# Shaping an antibody against an ACT domain protein

The target, an ACT domain-containing protein from Steroidobacteraceae: MQVGNAAALRLKAVVEADPGALVRVLQFFQARNLIPRSVASERLGDEYLQIQIELDPTELADDGFRIVVSKINELPIVLAAVACD

The starting antibody Fv: VH: EVQLQESGPSLVKPSQTLSLTCSVTGDSIEYNLWSWIRKFPGNKLEYMGYIVNEEFIRYHPSLKSRISITRDTSKNQYYLQLNSVTTEDTATYYCARGNINYWGQGTSVTVSS VL: DIVLTQSPATLSVTPGDSVSLSCRASQSVENFVHWYQQKSHESPRLLIKYVSTLHSGIPSRFSGSGSGTDFTLSINSVETEDFGMYFCQQRFNKLSTFGGGTKLEIK

Folding the sequences together gives this model.
């Protein structure tokens, strides 16, 4: 799903607040040869991290963003991931 | 001190809809994952589903055709609806937060004529 | 669904005994296994997360081990307050599953 004229593609994820959680999310992008435009993380209560990730649409094939959102949702540490505007 | 409390009927007739409310105090339901879990007679636990927000709700595949989980952030409550119940839905129903480290007290629901 | 099989179904012991409870998964769940205790008239309470990490406030006589498909909860020197049901849970899938439970009861 693209928004506008190929502006940044953004997703938000909620992951368990575990010392290795952010690393596992970043390794997800490493494995797919993607370099996010930005990654922001903040605590969400005591138990979770909220992570916002901006991707460059020029690095993705036609369905690439939808696939990324779908695949990141499959990670065991990811409780929820959604596309954002 | 996070507290979750289930409320709703203790007796429901077959083919009717079971509706339960989870009232949450000490935390905001906007900022976590909120679950419904039930324990059958014989101590079998079933994870029924969860809601994070209106865009991210997941249900157990065996219940997907008849379950609904919703929330009302203004009341800090979330809800379970289970349609077309049978005696096999007799269980203790729990609401729970997050990694299931905060559970409600549970509410016993019997499905019987 | 990933099936978790707990054994034994019932374990009868004397306070002071050391015991181990087994949980086996139908496929690998890596280290995404948690253990819960439910005493009579109480809600379940989390004991151990991620196989071996003791939850805050849980006595050190509880410990966990295992990986992949085979997991163990150990109680060193059972105390009278430890009797009740013990459940394992896998969180490898978003809609996790629970084992059938082991009842720990006084001999």
């Amino acid at each position: 799903m693209q928004v506008g004229n190929a502006a940044a593609l953004r997703l938000k994820a909620v992951v368990e607040a575990d010392p290795g959680a952010l690393v596992r999310v970043l390794q997800f992008f490493q494995a797919r040869n993607l370099i996010p435009r930005s990654v922001a993380s903040e605590r969400l209560g005591d138990e979770y991290l909220q992570i916002q990730i901006e991707l460059d649409p020029t690095e993705l094939a036609d369905d690439g963003f939808r696939i990324v959102v779908s695949k990141i949702n499959e990670l065991p540490i990811v409780l929820a991931a959604v596309a954002c505007d | 001190e996070v507290q979750l409390q289930e409320s709703g009927p203790s007796l429901v007739k077959p083919s009717q809809t079971l509706s339960l409310t989870c009232s949450v105090t000490g935390d905001s339901i906007e900022y976590n994952l909120w679950s419904w879990i039930r324990k059958f007679p014989g101590n079998k636990l079933e994870y029924m589903g969860y809601i994070v927000n209106e865009e991210f709700i997941r249900y157990h595949p065996s219940l997907k055709s008849r379950i609904s989980i919703t929330r009302d952030t203004s009341k800090n409550q979330y809800y379970l609806q289970l349609n077309s119940v049978t005696t096999e839905d007799t269980a203790t129903y729990y609401c729970a937060r997050g990694n299931i480290n905060y559970w409600g007290q549970g509410t016993s629901v019997t499905v019987s004529s | 669904d990933i099936v978790l099989t707990q054994s034994p179904a019932t374990l009868s012991v004397t306070p002071g005994d050391s015991v181990s409870l087994s949980c086996r998964a139908s496929q690998s769940v890596e280290n995404f296994v948690h253990w819960y205790q439910q005493k009579s008239h109480e809600s379940p309470r989390l004991l151990i997360k991620y196989v071996s990490t003791l939850h805050s406030g849980i006595p050190s006589r509880f410990s966990g081990s295992g990986s992949g498909t085979d997991f163990t909860l150990s109680i060193n020197s059972v105390e009278t307050e430890d009797f009740g049901m013990y459940f394992c849970q896998q969180r490898f899938n978003k809609l996790s599953t629970f084992g059938g439970g082991t009842k720990l009861e006084i001999k």

The site spans a strand surface, including Lys12, Glu16, Tyr48 and Leu79, and the neighbouring loops around Glu47 and Pro76. Antibody residues carry H: or L: for heavy or light chain, numbered sequentially along each, and residues without a prefix belong to the target.

Every structure and binding change here comes from a model's prediction of each variant's interface, and none is measured. Each round alters the best design so far, which we call the baseline. Because changes arrive together, explanations are inferences.

## The heavy-chain loops

Round 1 is H:R58Y + H:G98P + H:N101V. H:Arg58 grazes Asn73, H:Gly98 grazes Glu47 and Tyr48, and H:Asn101 hydrogen-bonds to Glu47. With these changes included, the binder is predicted to track the baseline closely, so we keep the starting design.

H:Tyr58 and H:Val101 find no steady partner, while the H:Pro98 backbone hydrogen-bonds to Tyr48. The gain and loss may offset each other.

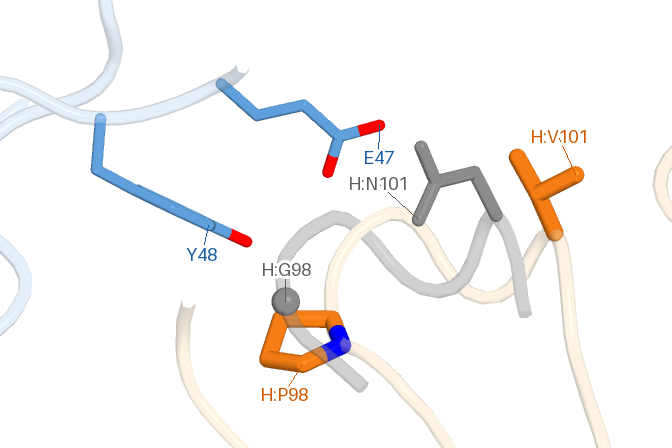
H:G98P and H:N101V beside Glu47 and Tyr48, with old side chains gray, new ones orange and target residues blue. Throughout, dashed lines are the polar contacts of just the one model drawn; the text goes by what most predictions agree on, which may be fewer bonds.

Round 2 is H:F56L + H:G98L + H:Y102K. H:Phe56 rests against Asn73, Ala80 and Val82, H:Gly98 lies at the edge of Glu47 and Tyr48, and H:Tyr102 has no lasting contact. If you make these changes, predicted binding goes down, and the baseline stands.

The model cannot place this variant reliably, so we have no contacts to interpret. Leucine might crowd the space at H:98 or fit poorly at H:56.

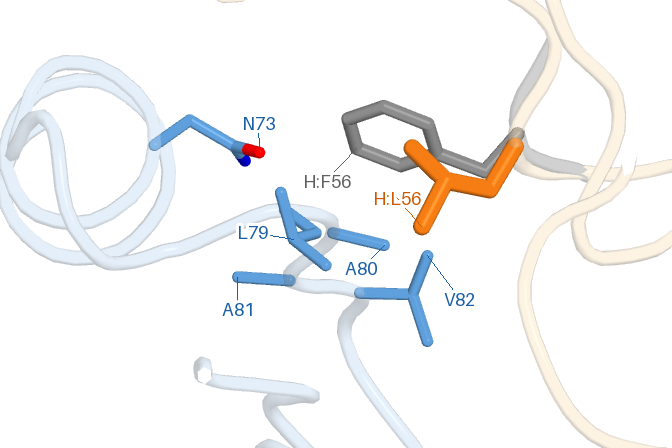
H:F56L, laid onto the earlier design's pose, near Asn73, Ala80 and Val82.

Round 3 is H:L33V + H:N53D + H:F56I + H:N101T. H:Leu33 sits against Leu79, H:Asn53 has no steady partner, H:Phe56 covers Asn73, Ala80 and Val82, and H:Asn101 bonds to Glu47. For this variant, predicted affinity is far higher, and it becomes the baseline.

H:Asp53 forms a salt bridge with Lys12, and H:Ile56 packs against that lysine as well as Ala80 and Val82. H:Val33 reaches both Tyr48 and Leu79, and H:Tyr50 now meets Leu79 too, although H:Thr101 only brushes Glu47. A complementary charge beside compact, branched side chains plausibly suits this strand surface, but we cannot divide the credit.

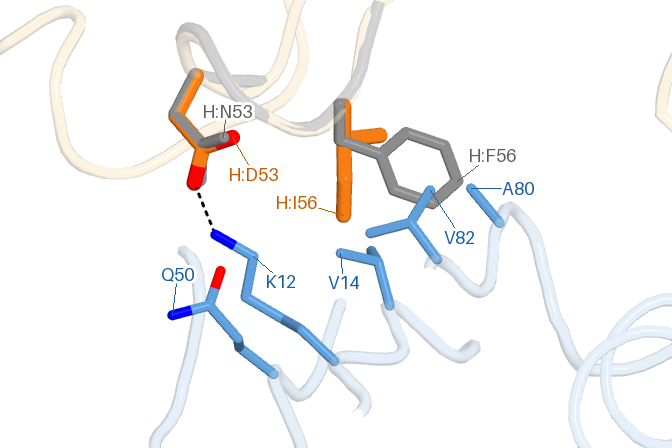
H:F56I and H:N53D near Lys12, Ala80 and Val82, with the old binder laid onto the new pose.

## Around Pro76 and Leu79

Round 4 is H:D53G + L:F32M + L:R91L + L:F92Y. H:Asp53 pairs with Lys12, L:Arg91 pairs with Glu16, and both phenylalanines lie against Pro76. Once these changes are in the sequence, affinity is expected to be far lower, so we leave them behind.

No trustworthy pose emerges. Glycine and leucine cannot make the salt bridges of the residues they replace, which is a plausible cost.

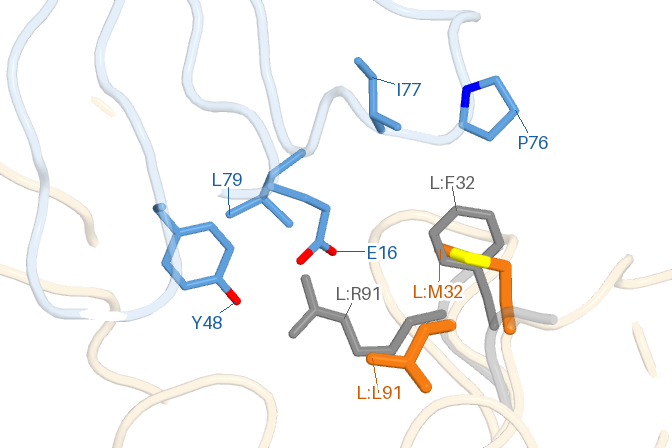
L:F32M and L:R91L, laid onto the earlier design's pose, near Glu16, Tyr48 and Pro76.

Round 5 is H:V33Y + H:Y50L + L:F32L + L:K94R. H:Val33 contacts Tyr48 and Leu79, and H:Tyr50 both packs against Leu79 and bonds to its backbone. L:Phe32 covers Pro76, while L:Lys94 bonds to the backbone of Leu75 and Val78 and leans on Val78 and Leu79. With this set included, the binder is predicted to fall far short of the baseline, which we keep.

H:Tyr33 adds a hydrogen bond to Glu16, but H:Leu50 scarcely reaches Leu79, and L:Leu32 shifts to Ile77. L:Arg94 keeps only the Leu79 packing, and H:Tyr31 loses its backbone bond to Gly45. The lost backbone bonds probably matter. Arginine preserves lysine's charge, but its broad, flat tip may not fit the same carbonyls.

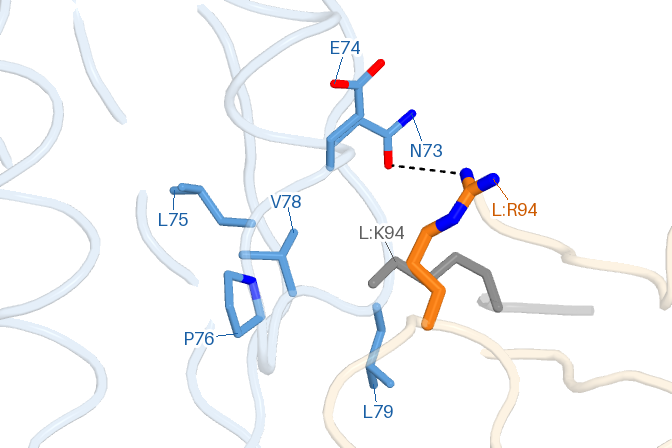
L:K94R beside Leu75, Val78 and Leu79.

## The Gly45 to Tyr48 edge

Round 6 is H:E30S + H:Y31N + H:T101S. H:Glu30 skims Leu44, H:Tyr31 makes a backbone-to-backbone bond with Gly45, and H:Thr101 skims Glu47. If you make these changes, predicted binding goes up, and we carry all three forward.

H:Ser30 and H:Asn31 preserve the earlier contacts, and H:Ser101 hydrogen-bonds to Glu47. That bond may help, as may shedding a negative charge near an acidic loop. The Gly45 bond uses only the backbone, so it can survive the loss of the ring.

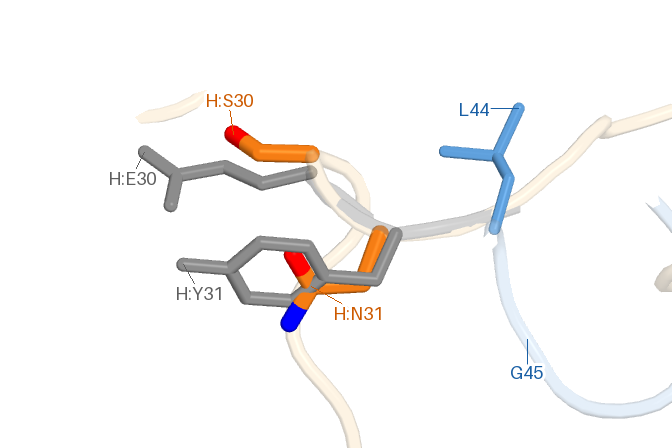
H:Y31N and H:E30S beside Leu44 and Gly45.

Round 7 is H:S101T + L:F92Y + L:N93S. H:Ser101 bonds to Glu47, L:Phe92 rests on Pro76, and L:Asn93 has no stable contact. This variant's predicted affinity is higher, making it the new baseline.

The restored H:Thr101 now keeps the Glu47 bond, so either hydroxyl side chain can make it. L:Tyr92 stays on Pro76, and L:Ser93 remains unengaged. Meanwhile L:Arg91 loses its Glu16 salt bridge, and L:Lys94 stops packing against Val78 and Leu79. The contacts do not explain the gain, but they suggest that this salt bridge is dispensable.

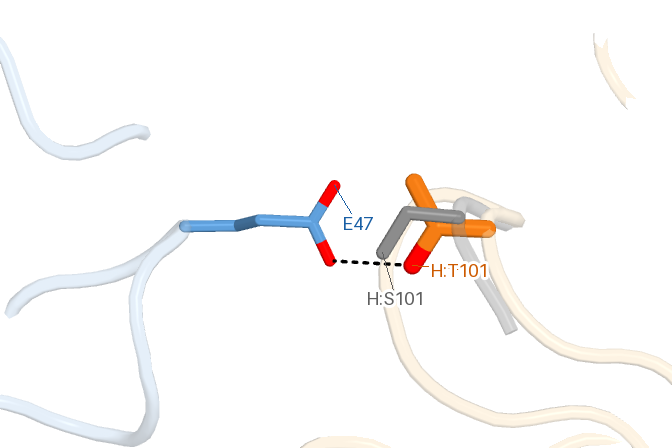
H:S101T beside Glu47.

Round 8 is H:N99Q + L:F32Y. H:Asn99 bonds to Glu47 through its backbone and lies against Tyr48, while L:Phe32 covers Pro76 and Ile77. Once this pair is in the sequence, affinity is expected to be lower, and the baseline holds.

H:Gln99 keeps its contacts and adds packing and bonding with Glu47. L:Tyr32, however, leaves Pro76 and Ile77 for Glu16, and the L:Arg91 salt bridge returns. The added hydroxyl may draw the ring away from its nonpolar patch.

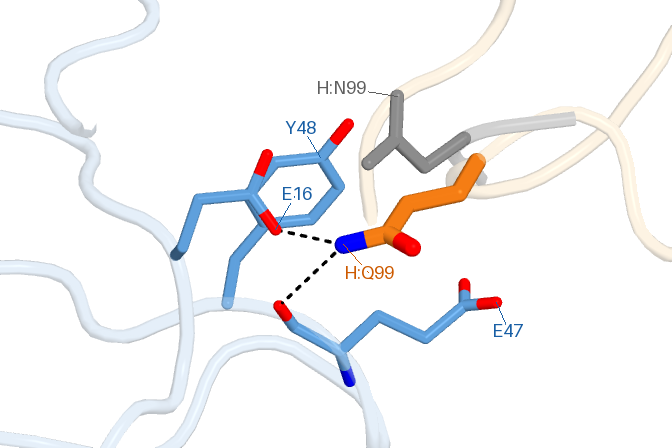
H:N99Q near Glu16, Glu47 and Tyr48.

Round 9 is H:N99Q + H:I100L. H:Asn99 again starts out against Glu47 and Tyr48, and H:Ile100 makes no steady contact. With these changes included, the binder is predicted to outbind the baseline, and we adopt both.

The longer H:Gln99 packs against Glu47 as well as Tyr48 and retains the backbone bond. H:Leu100 stays off the target, though it could influence the loop's shape. Since glutamine appears in both rounds, L:F32Y becomes the likelier cause of the drop in round 8.

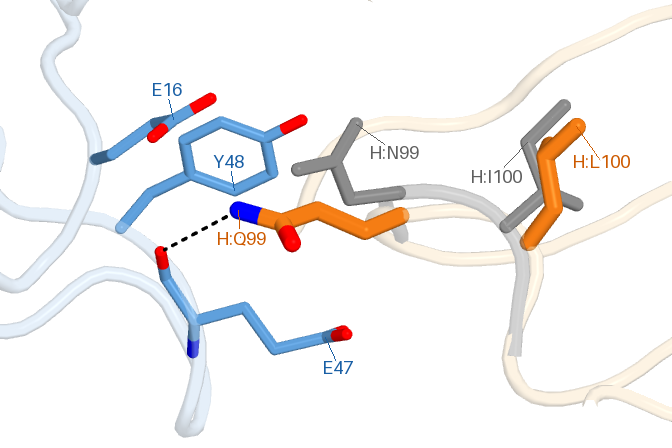
H:N99Q and H:I100L with Glu16, Glu47 and Tyr48.

## Glu16, Lys12 and their neighbours

Round 10 is H:G98Q + L:F32R + L:Y50F + L:Y92A. H:Gly98 grazes Glu47 and Tyr48, and L:Phe32 spans Glu16, Pro76 and Ile77. L:Tyr50 packs and hydrogen-bonds with Glu16, and L:Tyr92 covers Pro76. If you make these changes, predicted binding goes down, so none is kept.

L:Arg32 gains a Glu16 salt bridge and a bond to the Pro76 backbone, and H:Gln98 packs against Tyr48. But L:Phe50 and L:Ala92 hardly reach their partners, and H:Gln99 and H:Thr101 lose their bonds to Glu47. The new contacts apparently cannot repay those losses.

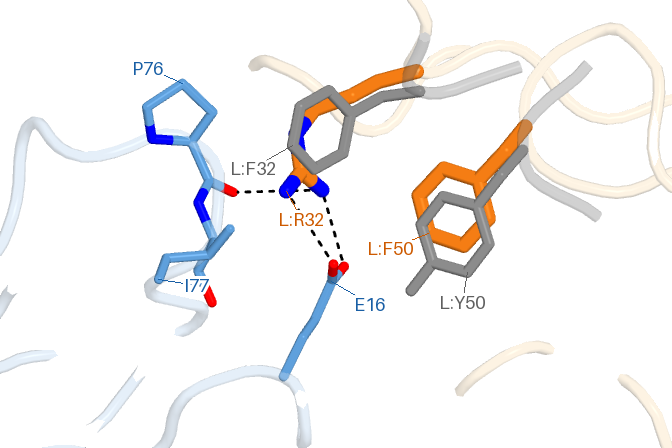
L:F32R and L:Y50F near Glu16, Pro76 and Ile77.

Round 11 is H:D53N + H:R97Y + L:E30A + L:Y92G. H:Asp53 pairs with Lys12, H:Arg97 brushes Glu47, L:Glu30 brushes Pro76, and L:Tyr92 lies against that proline. Here predicted affinity is far lower, and the baseline stays.

H:Asn53 merely grazes Gln50, the other new residues have no steady contact, and H:Ile56 leaves Ala80. H:Gln99 and L:Arg91 pick up Glu16. The likely costs are the lost charge opposite Lys12 and the lost ring over Pro76.

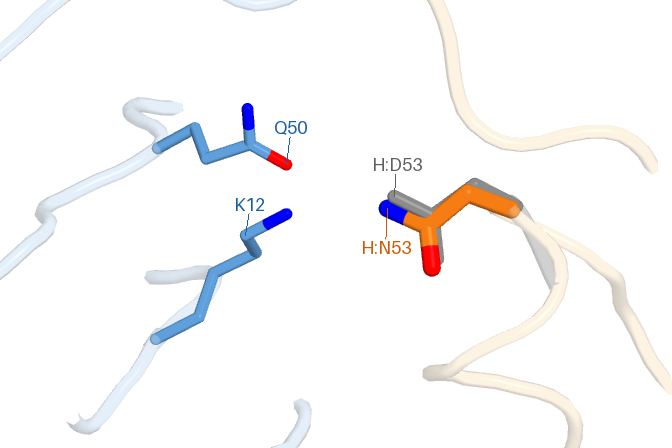
H:D53N near Lys12 and Gln50.

Round 12 is H:E55Y + H:G98R + L:K94Q. H:Glu55 forms salt bridges with Arg10 and Lys12 and touches Cys84. H:Gly98 borders Glu47 and Tyr48, and L:Lys94 bonds to the backbone of Asn73, Leu75 and Val78. Once these changes are in, affinity is expected to be far lower, and we discard them.

H:Tyr55 loses the salt bridges, and L:Gln94 bonds to Asn73 and Leu79 while giving up Leu75 and Val78. H:Arg98 reaches Glu16, Tyr48 and Leu79, yet the Glu47 bonds vanish, as they did with H:Gln98. A long side chain here may displace the loop, adding to the cost of the missing charges.

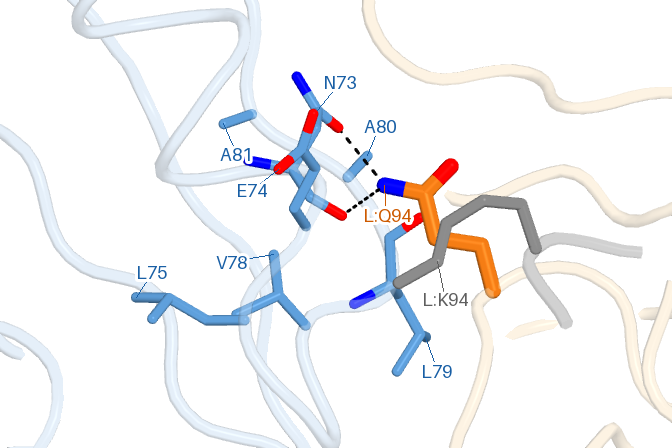
L:K94Q among Asn73, Leu75, Val78 and Leu79.

Round 13 is H:V33T + H:V52W + H:R97H. H:Val33 sits against Tyr48 and Leu79, H:Val52 against Val14, and H:Arg97 just reaches Glu47. With this set included, the binder is predicted to trail the baseline by a wide margin, and we set it aside.

The model finds no dependable placement. Tryptophan may be too large for valine's space, and threonine puts a hydroxyl into a nonpolar contact, but both explanations are conjecture.

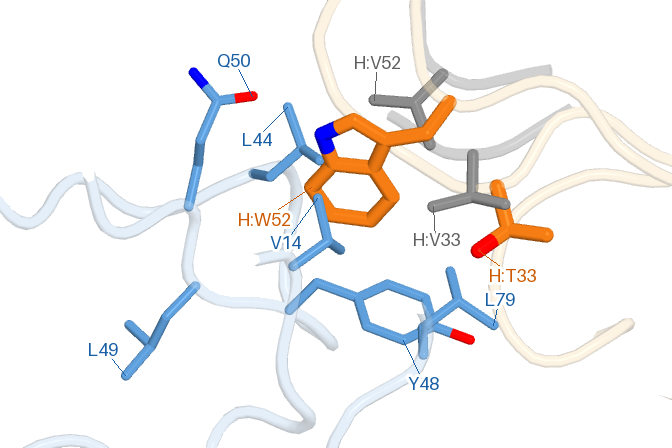
H:V52W and H:V33T, laid onto the earlier design's pose, near Val14, Tyr48 and Leu79.

Round 14 is H:Y50M + H:D53E + H:E55Q + L:E30I. H:Tyr50 packs and bonds with Leu79, H:Asp53 pairs with Lys12, H:Glu55 pairs with Arg10 and Lys12, and L:Glu30 skims Pro76. If you make these changes, predicted binding goes down, leaving the baseline in place.

H:Glu53 keeps the salt bridge and adds a bond to Gln50. H:Gln55 retains only its Cys84 contact, H:Met50 packs without the backbone bond, and L:Ile30 is unengaged. Nearby packing shifts too, with L:Phe32 leaving Glu16 and Ile77. Losing the charge at H:55 and the hydroxyl at H:50 is a plausible explanation.

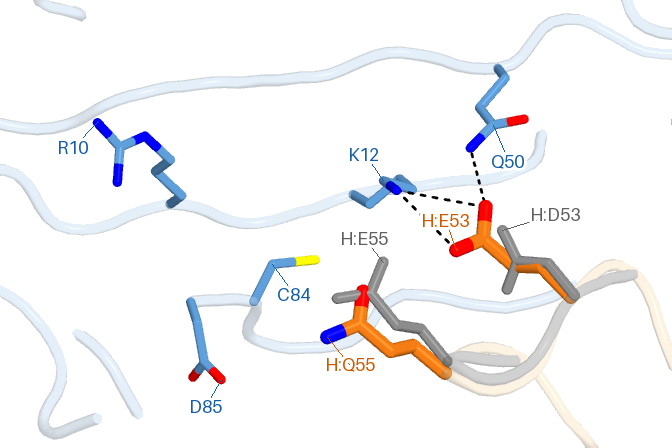
H:E55Q and H:D53E near Arg10, Lys12, Gln50 and Cys84.

Round 15 is H:T101I + L:Y50F + L:Y92L. H:Thr101 bonds to Glu47, L:Tyr50 bonds to Glu16, and L:Tyr92 rests on Pro76. This variant's predicted affinity is far lower, so the baseline remains.

None of the replacements holds a steady contact, and L:Phe32 again leaves Glu16 and Ile77. H:Asn32 and H:Arg97 engage Glu47, and H:Gln99 bonds to Glu16, apparently without compensating. Since H:Val101 was tolerated in round 1, the light-chain losses may weigh more, although the baseline has changed since then.

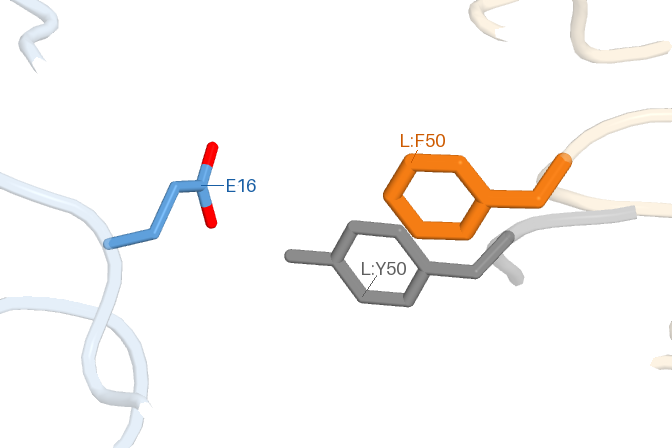
L:Y50F beside Glu16.

## The whole interface

The best design overall comes from round 9 and includes the changes kept in rounds 3, 6 and 7. It is predicted to bind far better than the start, with a confidently modelled interface.

Its sequence: VH: EVQLQESGPSLVKPSQTLSLTCSVTGDSISNNVWSWIRKFPGNKLEYMGYIVDEEIIRYHPSLKSRISITRDTSKNQYYLQLNSVTTEDTATYYCARGQLTYWGQGTSVTVSS VL: DIVLTQSPATLSVTPGDSVSLSCRASQSVENFVHWYQQKSHESPRLLIKYVSTLHSGIPSRFSGSGSGTDFTLSINSVETEDFGMYFCQQRYSKLSTFGGGTKLEIK

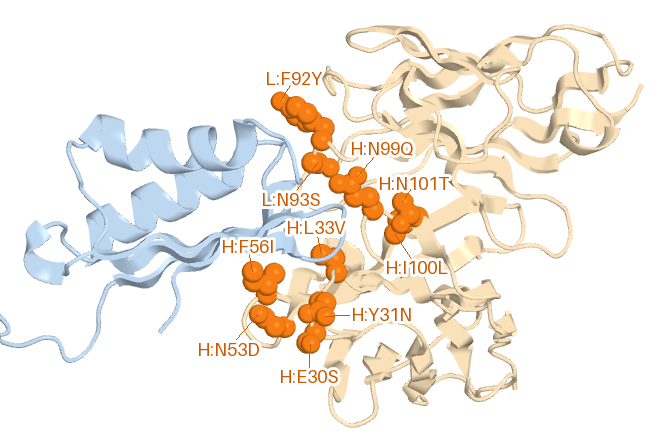
The final complex, with the target pale blue, the binder pale orange and side chains that differ from the start as orange spheres.

So what does this target want? The predictions favor acidic residues at H:53 and H:55, facing Lys12 and Arg10. Beside them, they favor compact hydrophobic side chains: H:Val33 against Tyr48 and Leu79, H:Val52 against Val14, and H:Ile56 against Ala80 and Val82.

Around Pro76 they favor aromatic rings, phenylalanine at L:32 and tyrosine or phenylalanine at L:92. Tyrosines at H:50 and L:50 combine packing with hydrogen bonds to the Leu79 backbone and Glu16, and L:Lys94 holds the backbone of Asn73, Leu75 and Val78. Along the remaining edge, the preferred arrangement has the H:31 backbone meeting Gly45, glutamine at H:99, and a small hydroxyl side chain at H:101 for Glu47.

With the caution that no change was tested alone, the predictions argue against neutralizing the acidic pair, stripping those rings or hydroxyls, replacing L:Lys94, or putting bulky side chains at H:33, H:52 or H:98. They also discourage trading these contacts for a salt bridge to Glu16, which appears repeatedly in variants predicted to bind less well.